# Mutating a minibinder against an archaeal Cdc6 C-terminal domain

The target is an archaeal Cdc6 C-terminal domain-containing protein.

Target sequence: MGVQKDAGELLLFFYDMLVNKGESTVGTQEVLTETNWDGKRINFAYNYLNDLGILKSGGGCGNIKSAQIFFVMRLLPNGINIIENQPEFKRNFGFEVNLGLIKFSWGLSEK

Starting binder: MSREEFFYQIEEMIEDSPRAAKKMLRELEEMRENASDPDDPEQYEIIEELREMVRELIRELERQ

The predicted pose of the binder on its target:
Amino acid sequence: MGVQKDAGELLLFFYDMLVNKGESTVGTQEVLTETNWDGKRINFAYNYLNDLGILKSGGGCGNIKSAQIFFVMRLLPNGINIIENQPEFKRNFGFEVNLGLIKFSWGLSEK
Amino acid sequence: MSREEFFYQIEEMIEDSPRAAKKMLRELEEMRENASDPDDPEQYEIIEELREMVRELIRELERQ
């Protein structure tokens, strides 16, 4: 229940960083800093996304604050398609989003 | 996954995207600064090994 929603939120964070902001990679330290999640929560969400086969990433050796160290290079096409199709996103992660109006727990300011 | 598999993955990522290497290094440096957990002394060692590996790979790419 909580892992599914957390995975969806983490996927939206990766999309924002990699697609909207054009970052070359997104790693564990950025997730820790921006979400204020503990390491176990990050691990469950990341493993969920990785098991869906929608991330191009490397990781799994070492940790920082109990979160496994990873670097995500990009979202695979299936991951982007899931995000940009609201019914598909809801089916996979259990909640609805509007990409233009999303307010994440990590403090985005939007009108 | 093993240290060796992770090392190999990072090498491939850097060869595919040299810009990613410099950002990885910055993140590892920040992780090192935050790796003062007294309950996990190996945490610092592993982060430092990863950081040194990425620095060396960057140096190799810049020898062009």
């Amino acid at each position: 229940m909580g892992v599914q929603k957390d995975a969806g939120e983490l996927l939206l964070f990766f999309y924002d960083m990699l697609v909207n902001k054009g970052e070359s990679t997104v790693g564990t330290q950025e997730v820790l800093t921006e979400t204020n999640w503990d390491g176990k929560r990050i691990n469950f969400a990341y493993n969920y996304l990785n098991d869906l086969g929608i991330l191009k990433s490397g990781g799994g050796c070492g940790n920082i604050k109990s979160a496994q160290i990873f670097f995500v290079m990009r979202l695979l096409p299936n991951g982007i398609n899931i995000i940009e199709n609201q019914p598909e996103f809801k089916r996979n992660f259990g909640f609805e989003v509007n990409l233009g109006l999303i307010k994440f727990s990590w403090g985005l300011s939007e009108k | 996954m093993s240290r060796e598999e992770f090392f190999y993955q990072i090498e491939e990522m850097i060869e595919d995207s040299p810009r990613a290497a410099k950002k990885m290094l910055r993140e590892l440096e920040e992780m090192r600064e935050n790796a003062s957990d007294p309950d996990d002394p190996e945490q610092y060692e592993i982060i430092e090994e990863l950081r040194e590996m990425v620095r060396e790979l960057i140096r190799e790419l810049e020898r062009q």

Every structure and outcome here is a model's prediction, untested by experiment.

## Step 1: Q9M/L28R

The binder's Gln9 hydrogen-bonds to the backbone of target Gly59, and its Leu28 rests against target Phe71. Is Q9M/L28R expected to keep, gain or lose binding?

It likely loses a great deal, and no reliable bound arrangement emerges. Removing a hydrogen bond or putting charge beside an aromatic ring could each be responsible. The starting design remains the parent, the best so far.

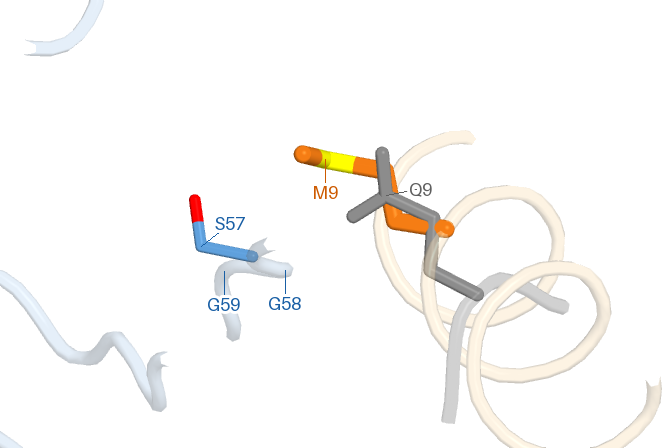
Q9M near target Ser57, Gly58 and Gly59, with the old side chain gray, the new one orange and target residues blue. Throughout, dashed lines are the polar contacts of just the one model drawn; a bond that most other predictions lack is treated as absent in the text.

## Step 2: M1P/F6E

The binder's Met1 touches target Gly59 and Gly60, while Phe6 covers Gly58, Gly59, Cys61, Ile69 and Phe71. Is M1P/F6E worth synthesizing, judging by predicted affinity?

No, it is predicted to bind worse. Pro1 has no lasting contact, and Glu6 reaches only Gly59, hydrogen-bonding to its backbone. That bond may be poor compensation for the lost nonpolar cover.

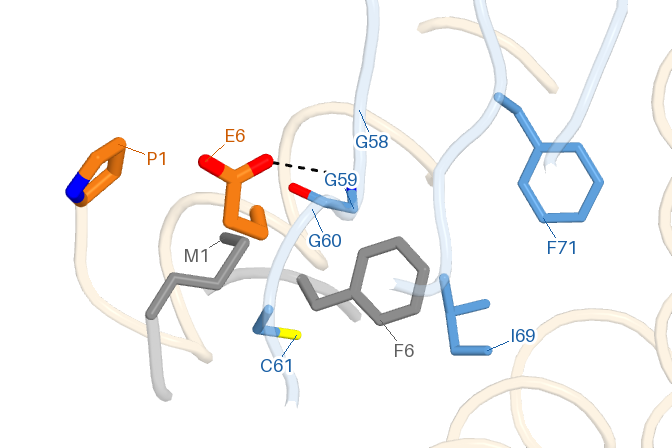
F6E and M1P beside target Gly58 to Cys61, Ile69 and Phe71.

## Step 3: R19P

Arg19, in the binder's second helix, leans on target Ser24. Would you rate R19P positive, negative or null for predicted affinity?

Null, most likely, so the parent stays. Pro19 only grazes Ser24, suggesting that this contact matters little. Proline is also often tolerated near the start of a helix.

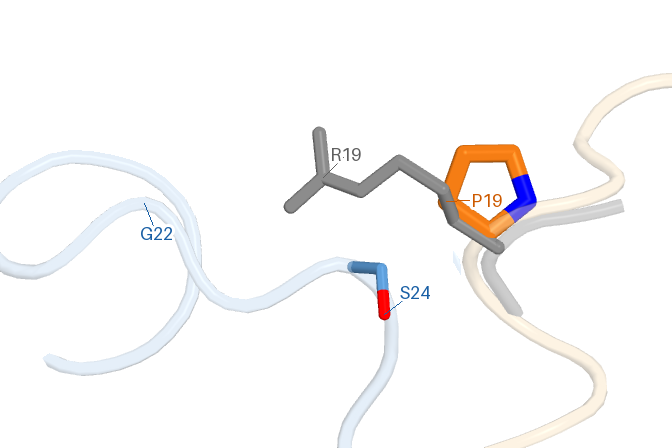
R19P near target Gly22 and Ser24.

## Step 4: E30I/I46F

The binder's Glu30 touches target Gln29, and Ile46, in its third helix, meets target Cys61 and Gly62. Would E30I/I46F be a step backward?

No, it is a predicted step forward and becomes the parent. Ile30 still touches Gln29, while Phe46 keeps both contacts and adds Ile69. The ring may cover more nonpolar surface, and removing a glutamate may ease repulsion from the target's own Glu30. Neither mutation can be credited alone.

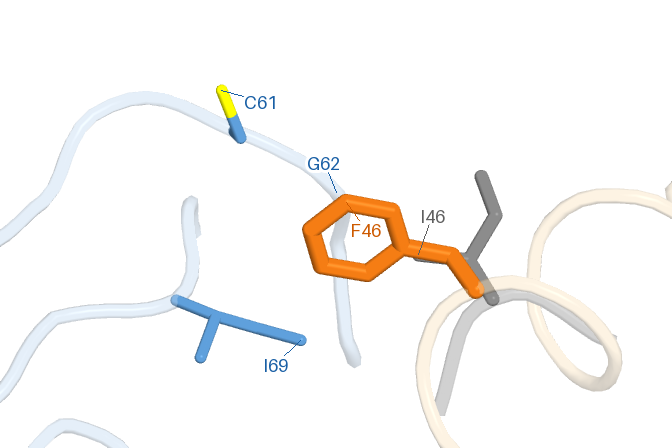
I46F with target Cys61, Gly62 and Ile69.

## Step 5: E27R/Q43K

The binder's Glu27 lies against target Gln29 and the like-charged Glu30, and its Gln43 hydrogen-bonds to target Asn63. Should we expect E27R/Q43K to keep, gain or lose binding?

A large loss is likely, with no dependable placement on the target. Arginine looks like a natural partner for Glu30, but it may not fit, or Lys43 may disrupt the bond to Asn63.

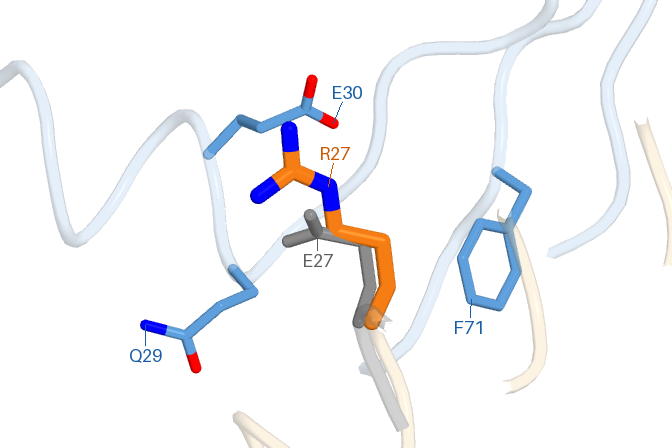
E27R, overlaid on the parent's pose, near target Gln29, Glu30 and Phe71.

## Step 6: D40E/L50M

Asp40, in a binder loop, hydrogen-bonds to target Asn63, and Leu50 just brushes target Ile69 and Phe71. If the goal is higher predicted affinity, is D40E/L50M worth making?

No, binding is predicted to weaken. Met50 sits more firmly against Ile69, but Glu40 loses the hydrogen bond. Its extra carbon may misplace the carboxylate.

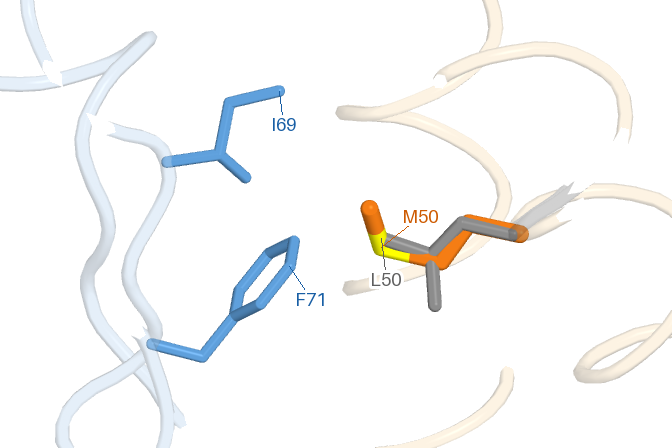
L50M near target Ile69 and Phe71.

## Step 7: E27V

Here the binder's Glu27, next to target Gln29 and Glu30, changes alone. Is E27V positive, negative or null for modelled affinity?

Strongly negative, most likely: no convincing complex forms. Both variants that remove this glutamate fare badly, so it seems valuable despite the neighboring negative charge. Valine's weak helix preference may contribute, but the contacts offer no clear explanation.

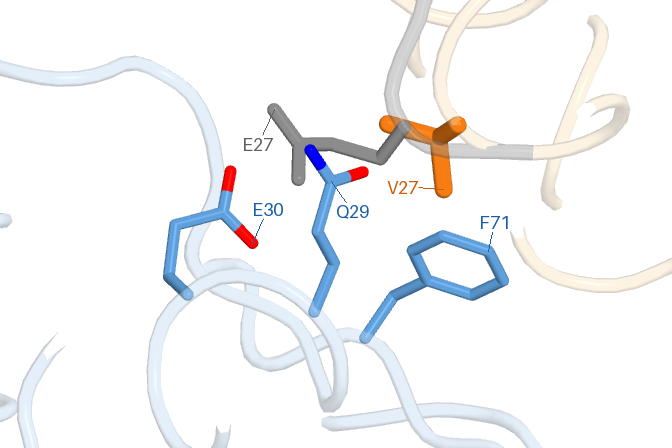
E27V near target Gln29, Glu30 and Phe71.

## Step 8: M31F

The binder's Met31 nestles among target Gln29, Ile64 and Ile69. Would M31F set the binder back?

Yes, predicted binding worsens sharply. Phe31 keeps those neighbors and adds Thr28, yet the bond from binder Asp40 to Asn63 disappears. A rigid ring may push on the nearby target loop where flexible methionine adapts.

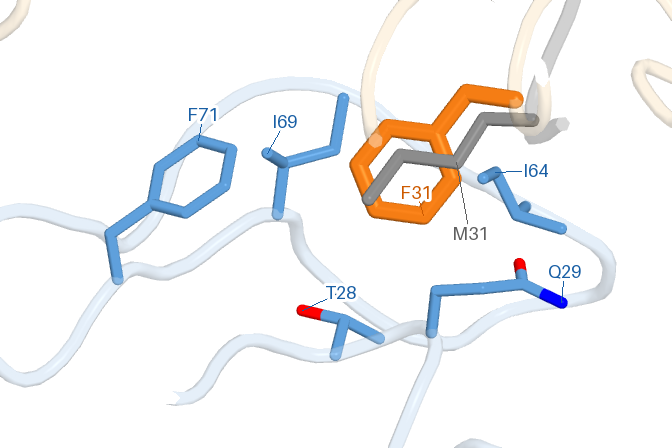
M31F among target Thr28, Gln29, Ile64, Ile69 and Phe71.

## Step 9: R3Y

Arg3, in the binder's first helix, makes only glancing contact with target Cys61. Does R3Y keep, gain or lose predicted binding?

It likely loses heavily. Tyr3 settles against Cys61, while binder Met13 loses touch with target Ser57. These small shifts do not explain so large a drop.

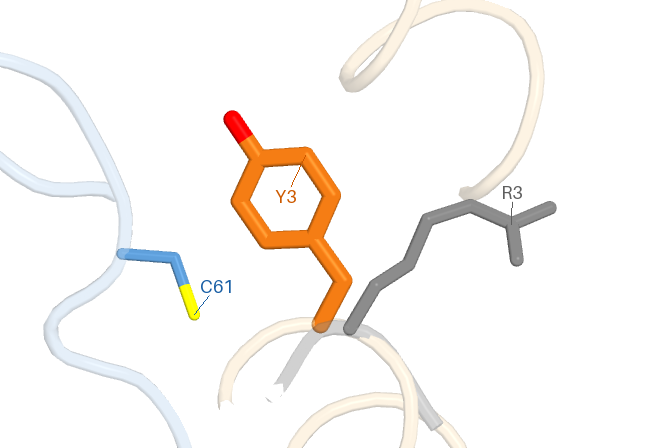
R3Y beside target Cys61.

## Step 10: K23L

The binder's Lys23 forms salt bridges with target Glu23 and Glu30 and hydrogen-bonds to the backbone of Thr25. Does K23L merit synthesis on the strength of its computed affinity?

No, it is predicted to bind far worse. Leu23 merely skims target Glu23, Ser24 and Thr25. Short and uncharged, leucine can make none of those polar bonds, which plausibly explains the loss.

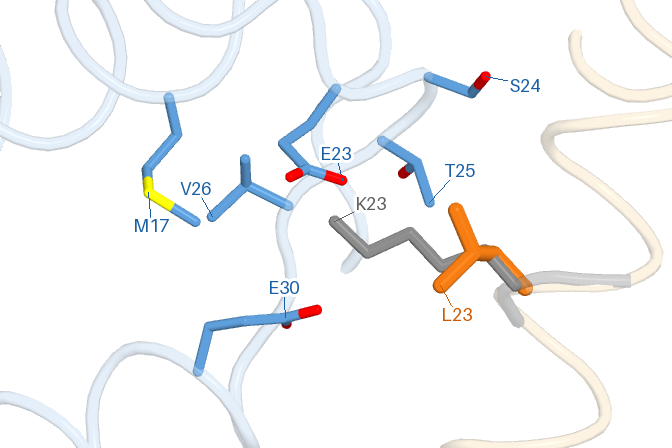
K23L near target Met17, Glu23 to Val26, and Glu30.

## Step 11: M31D

We return to the binder's Met31, between target Gln29, Ile64 and Ile69. How would you rate M31D for predicted affinity: positive, negative or null?

Most likely very negative. Of those three, Asp31 touches only Ile64, bringing charge to a nonpolar surface. Taken with M31F, this suggests that the site needs both hydrophobicity and a suitable shape.

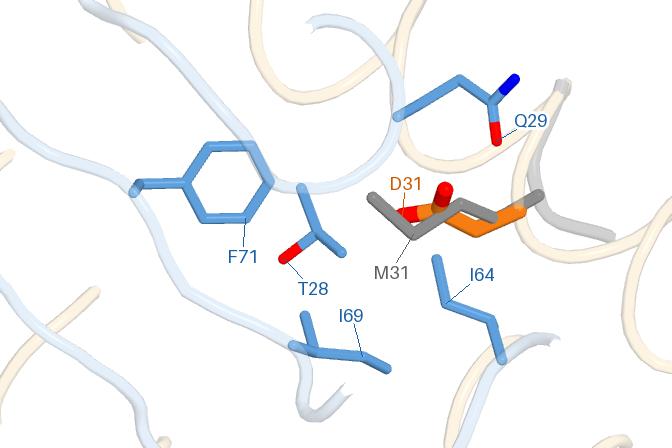
M31D among target Thr28, Gln29, Ile64, Ile69 and Phe71.

## Step 12: M13F/A20Q

The binder's Met13 contacts target Ser57, Phe71 and Met73, and its Ala20 meets Ser24, Thr25 and Met73. Is M13F/A20Q a move backward?

Yes, modelled binding worsens. Phe13 trades Phe71 for Lys56 and Gly58, while Gln20 leaves Thr25 and hydrogen-bonds to Ser24's backbone. Two larger side chains may crowd the area around Met73, though their effects cannot be separated.

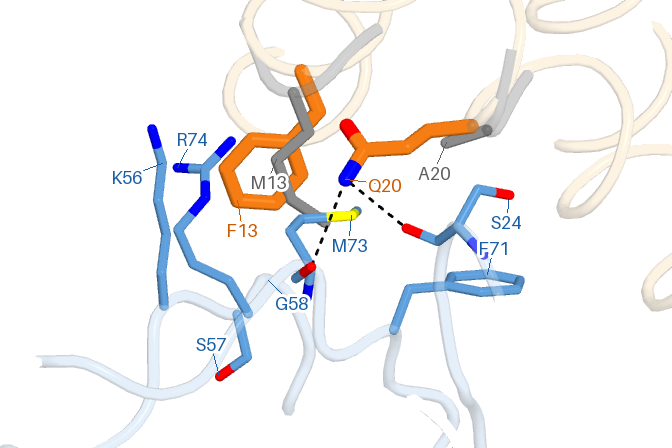
M13F and A20Q near target Ser24, Lys56 to Gly58, Phe71, Met73 and Arg74.

## Step 13: M13H

Now the binder's Met13, against target Ser57, Phe71 and Met73, is mutated alone. Do you expect M13H to keep, gain or lose binding?

It is predicted to lose binding. His13 keeps Met73 but turns toward Thr25 and hydrogen-bonds to Ser24's backbone, while binder Ala20 loses contact with Ser24 and Thr25. A polar ring may suit this partly nonpolar patch poorly.

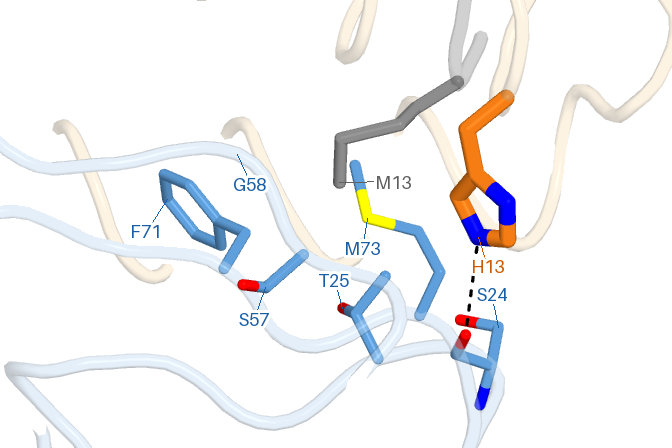
M13H near target Ser24, Thr25, Ser57, Gly58, Phe71 and Met73.

## Step 14: F6A/I47S

In the parent, Phe6 spans target Gly58, Gly59, Cys61 and Ile69, and Ile47 also touches Ile69. Would synthesizing F6A/I47S be worthwhile, going by modelled affinity?

No, it is expected to bind much worse. Ala6 retains only Gly59, and Ser47 scarcely reaches Ile69. Shrinking both probably uncovers the target's nonpolar surface and may loosen the binder's core.

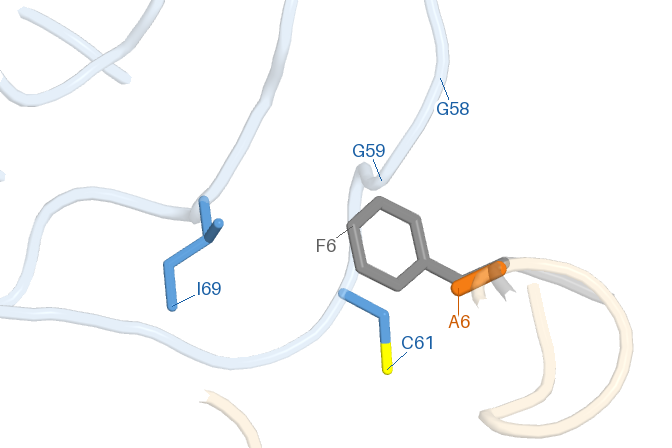
F6A beside target Gly58, Gly59, Cys61 and Ile69.

## Step 15: M24Y

The binder's Met24 rests against target Phe71. For computed affinity, does M24Y rate as positive, negative or null?

Negative, most likely. Tyr24 still meets Phe71, but binder Leu28 no longer does, and Met13 loses target Ser57. The bulky ring may displace its neighbors.

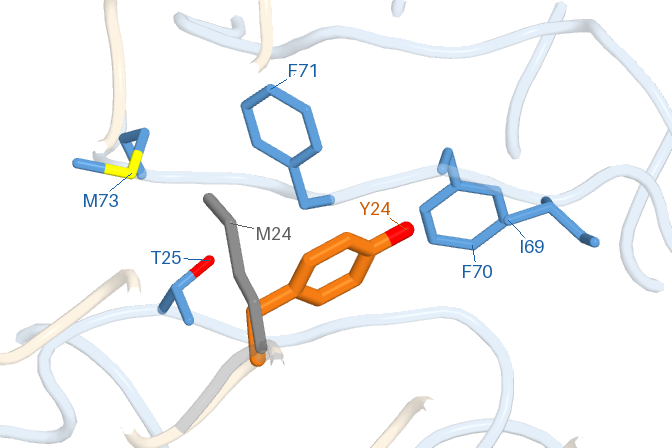
M24Y near target Thr25, Ile69, Phe70, Phe71 and Met73.

## Step 16: A35D/I47V

Ala35, in a binder loop, lightly touches target Ile64, and Ile47 contacts target Ile69. Would A35D/I47V be a setback?

Yes, a large predicted one. Asp35 meets Ile64 and Lys65, Val47 nearly loses Ile69, and binder Asp40 and Gln43 both lose hydrogen bonds to Asn63. Either mutation might shift the binder against this target loop.

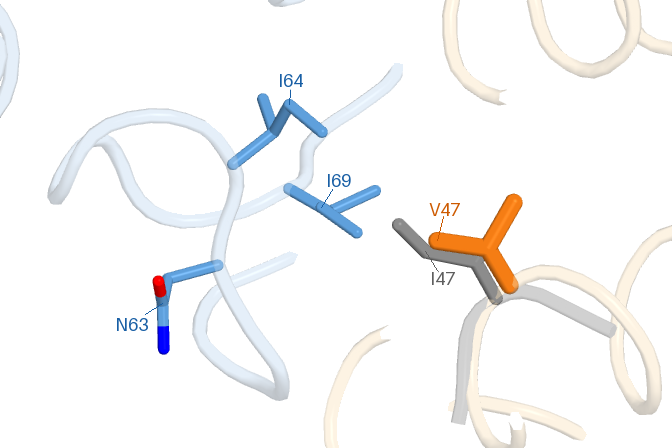
I47V near target Asn63, Ile64 and Ile69.

## Step 17: M13L

The parent's Met13 lies against target Ser57, Phe71 and Met73. Is M13L expected to keep, gain or lose binding?

It is predicted to gain binding, and becomes the parent. Leu13 touches Lys56, Ser57 and Met73, and binder Gln9 regains its bond to Gly59's backbone. All three replacements here give up Phe71, so that cannot distinguish them. Leucine probably supplies nonpolar contact without a ring's awkward shape, and it favors helices.

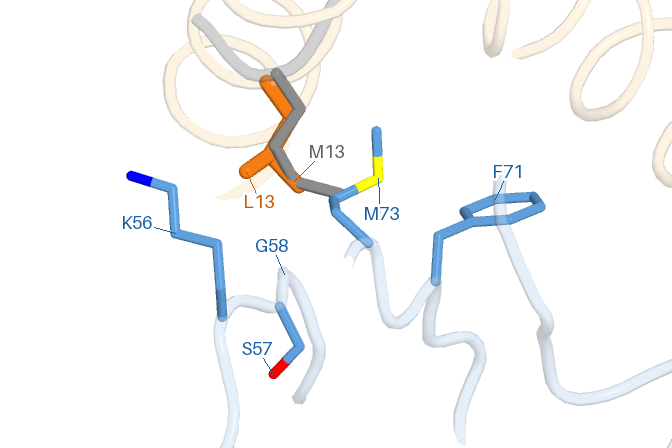
M13L near target Lys56 to Gly58, Phe71 and Met73.

## Step 18: Q43L/Y44F

The binder's Gln43 hydrogen-bonds to both the side chain and backbone of target Asn63, while Tyr44 has no persistent target contact. Is Q43L/Y44F worth making to raise predicted affinity?

No, it is expected to bind worse. Leu43 touches Asn63 and Ile64 but cannot form those bonds, and Phe44 stays out of contact. The missing bonds are the likelier cause, although Y44F could affect the fold.

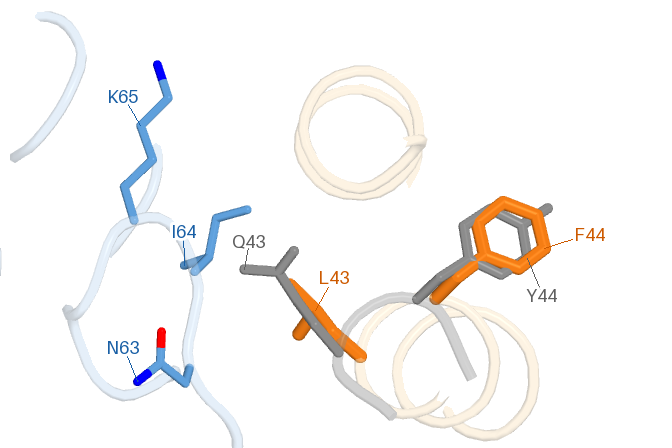
Q43L and Y44F near target Asn63, Ile64 and Lys65.

## The resulting design

The best design overall carries M13L/E30I/I46F. It is predicted to bind far better than the starting design, with a confidently modelled interface.

Final binder: MSREEFFYQIEELIEDSPRAAKKMLRELEIMRENASDPDDPEQYEFIEELREMVRELIRELERQ

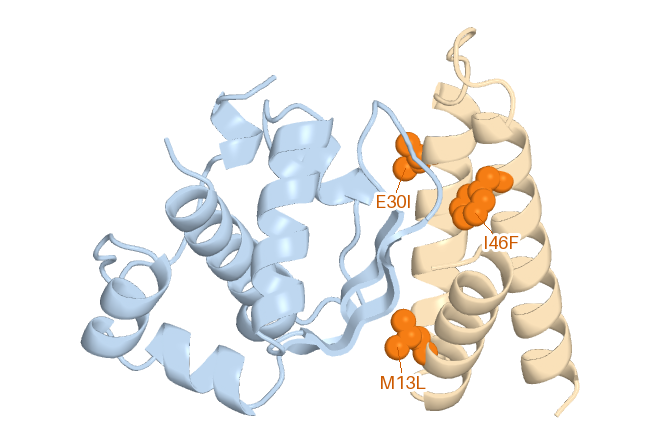
The whole final complex, with the target pale blue, the binder pale orange and side chains that differ from the start as orange spheres.

## What this target wants

The predictions favor well-fitted nonpolar side chains over the target's strands. Binder Phe6 and Phe46 cover Cys61 and Ile69, Met31 and Ile47 meet Ile64 and Ile69, Met24 and Leu28 contact Phe71, and Leu13 sits by Ser57 and Met73.

Around that patch, they favor specific polar partners: binder Lys23 for target Glu23, Glu30 and Thr25, and binder Asp40 and Gln43 for target Asn63. Binder Glu27 is worth keeping despite the nearby like charge, whereas position 19 appears tolerant. Support for positions 6, 28, 30, 40, 43, 46 and 47 comes only from paired mutations.

The predictions disfavor rings at binder positions 3, 13, 24 and 31, charged or much smaller residues in the nonpolar patch, and trading polar bonds for hydrophobic contact. Touching more of the target does not by itself improve predicted binding.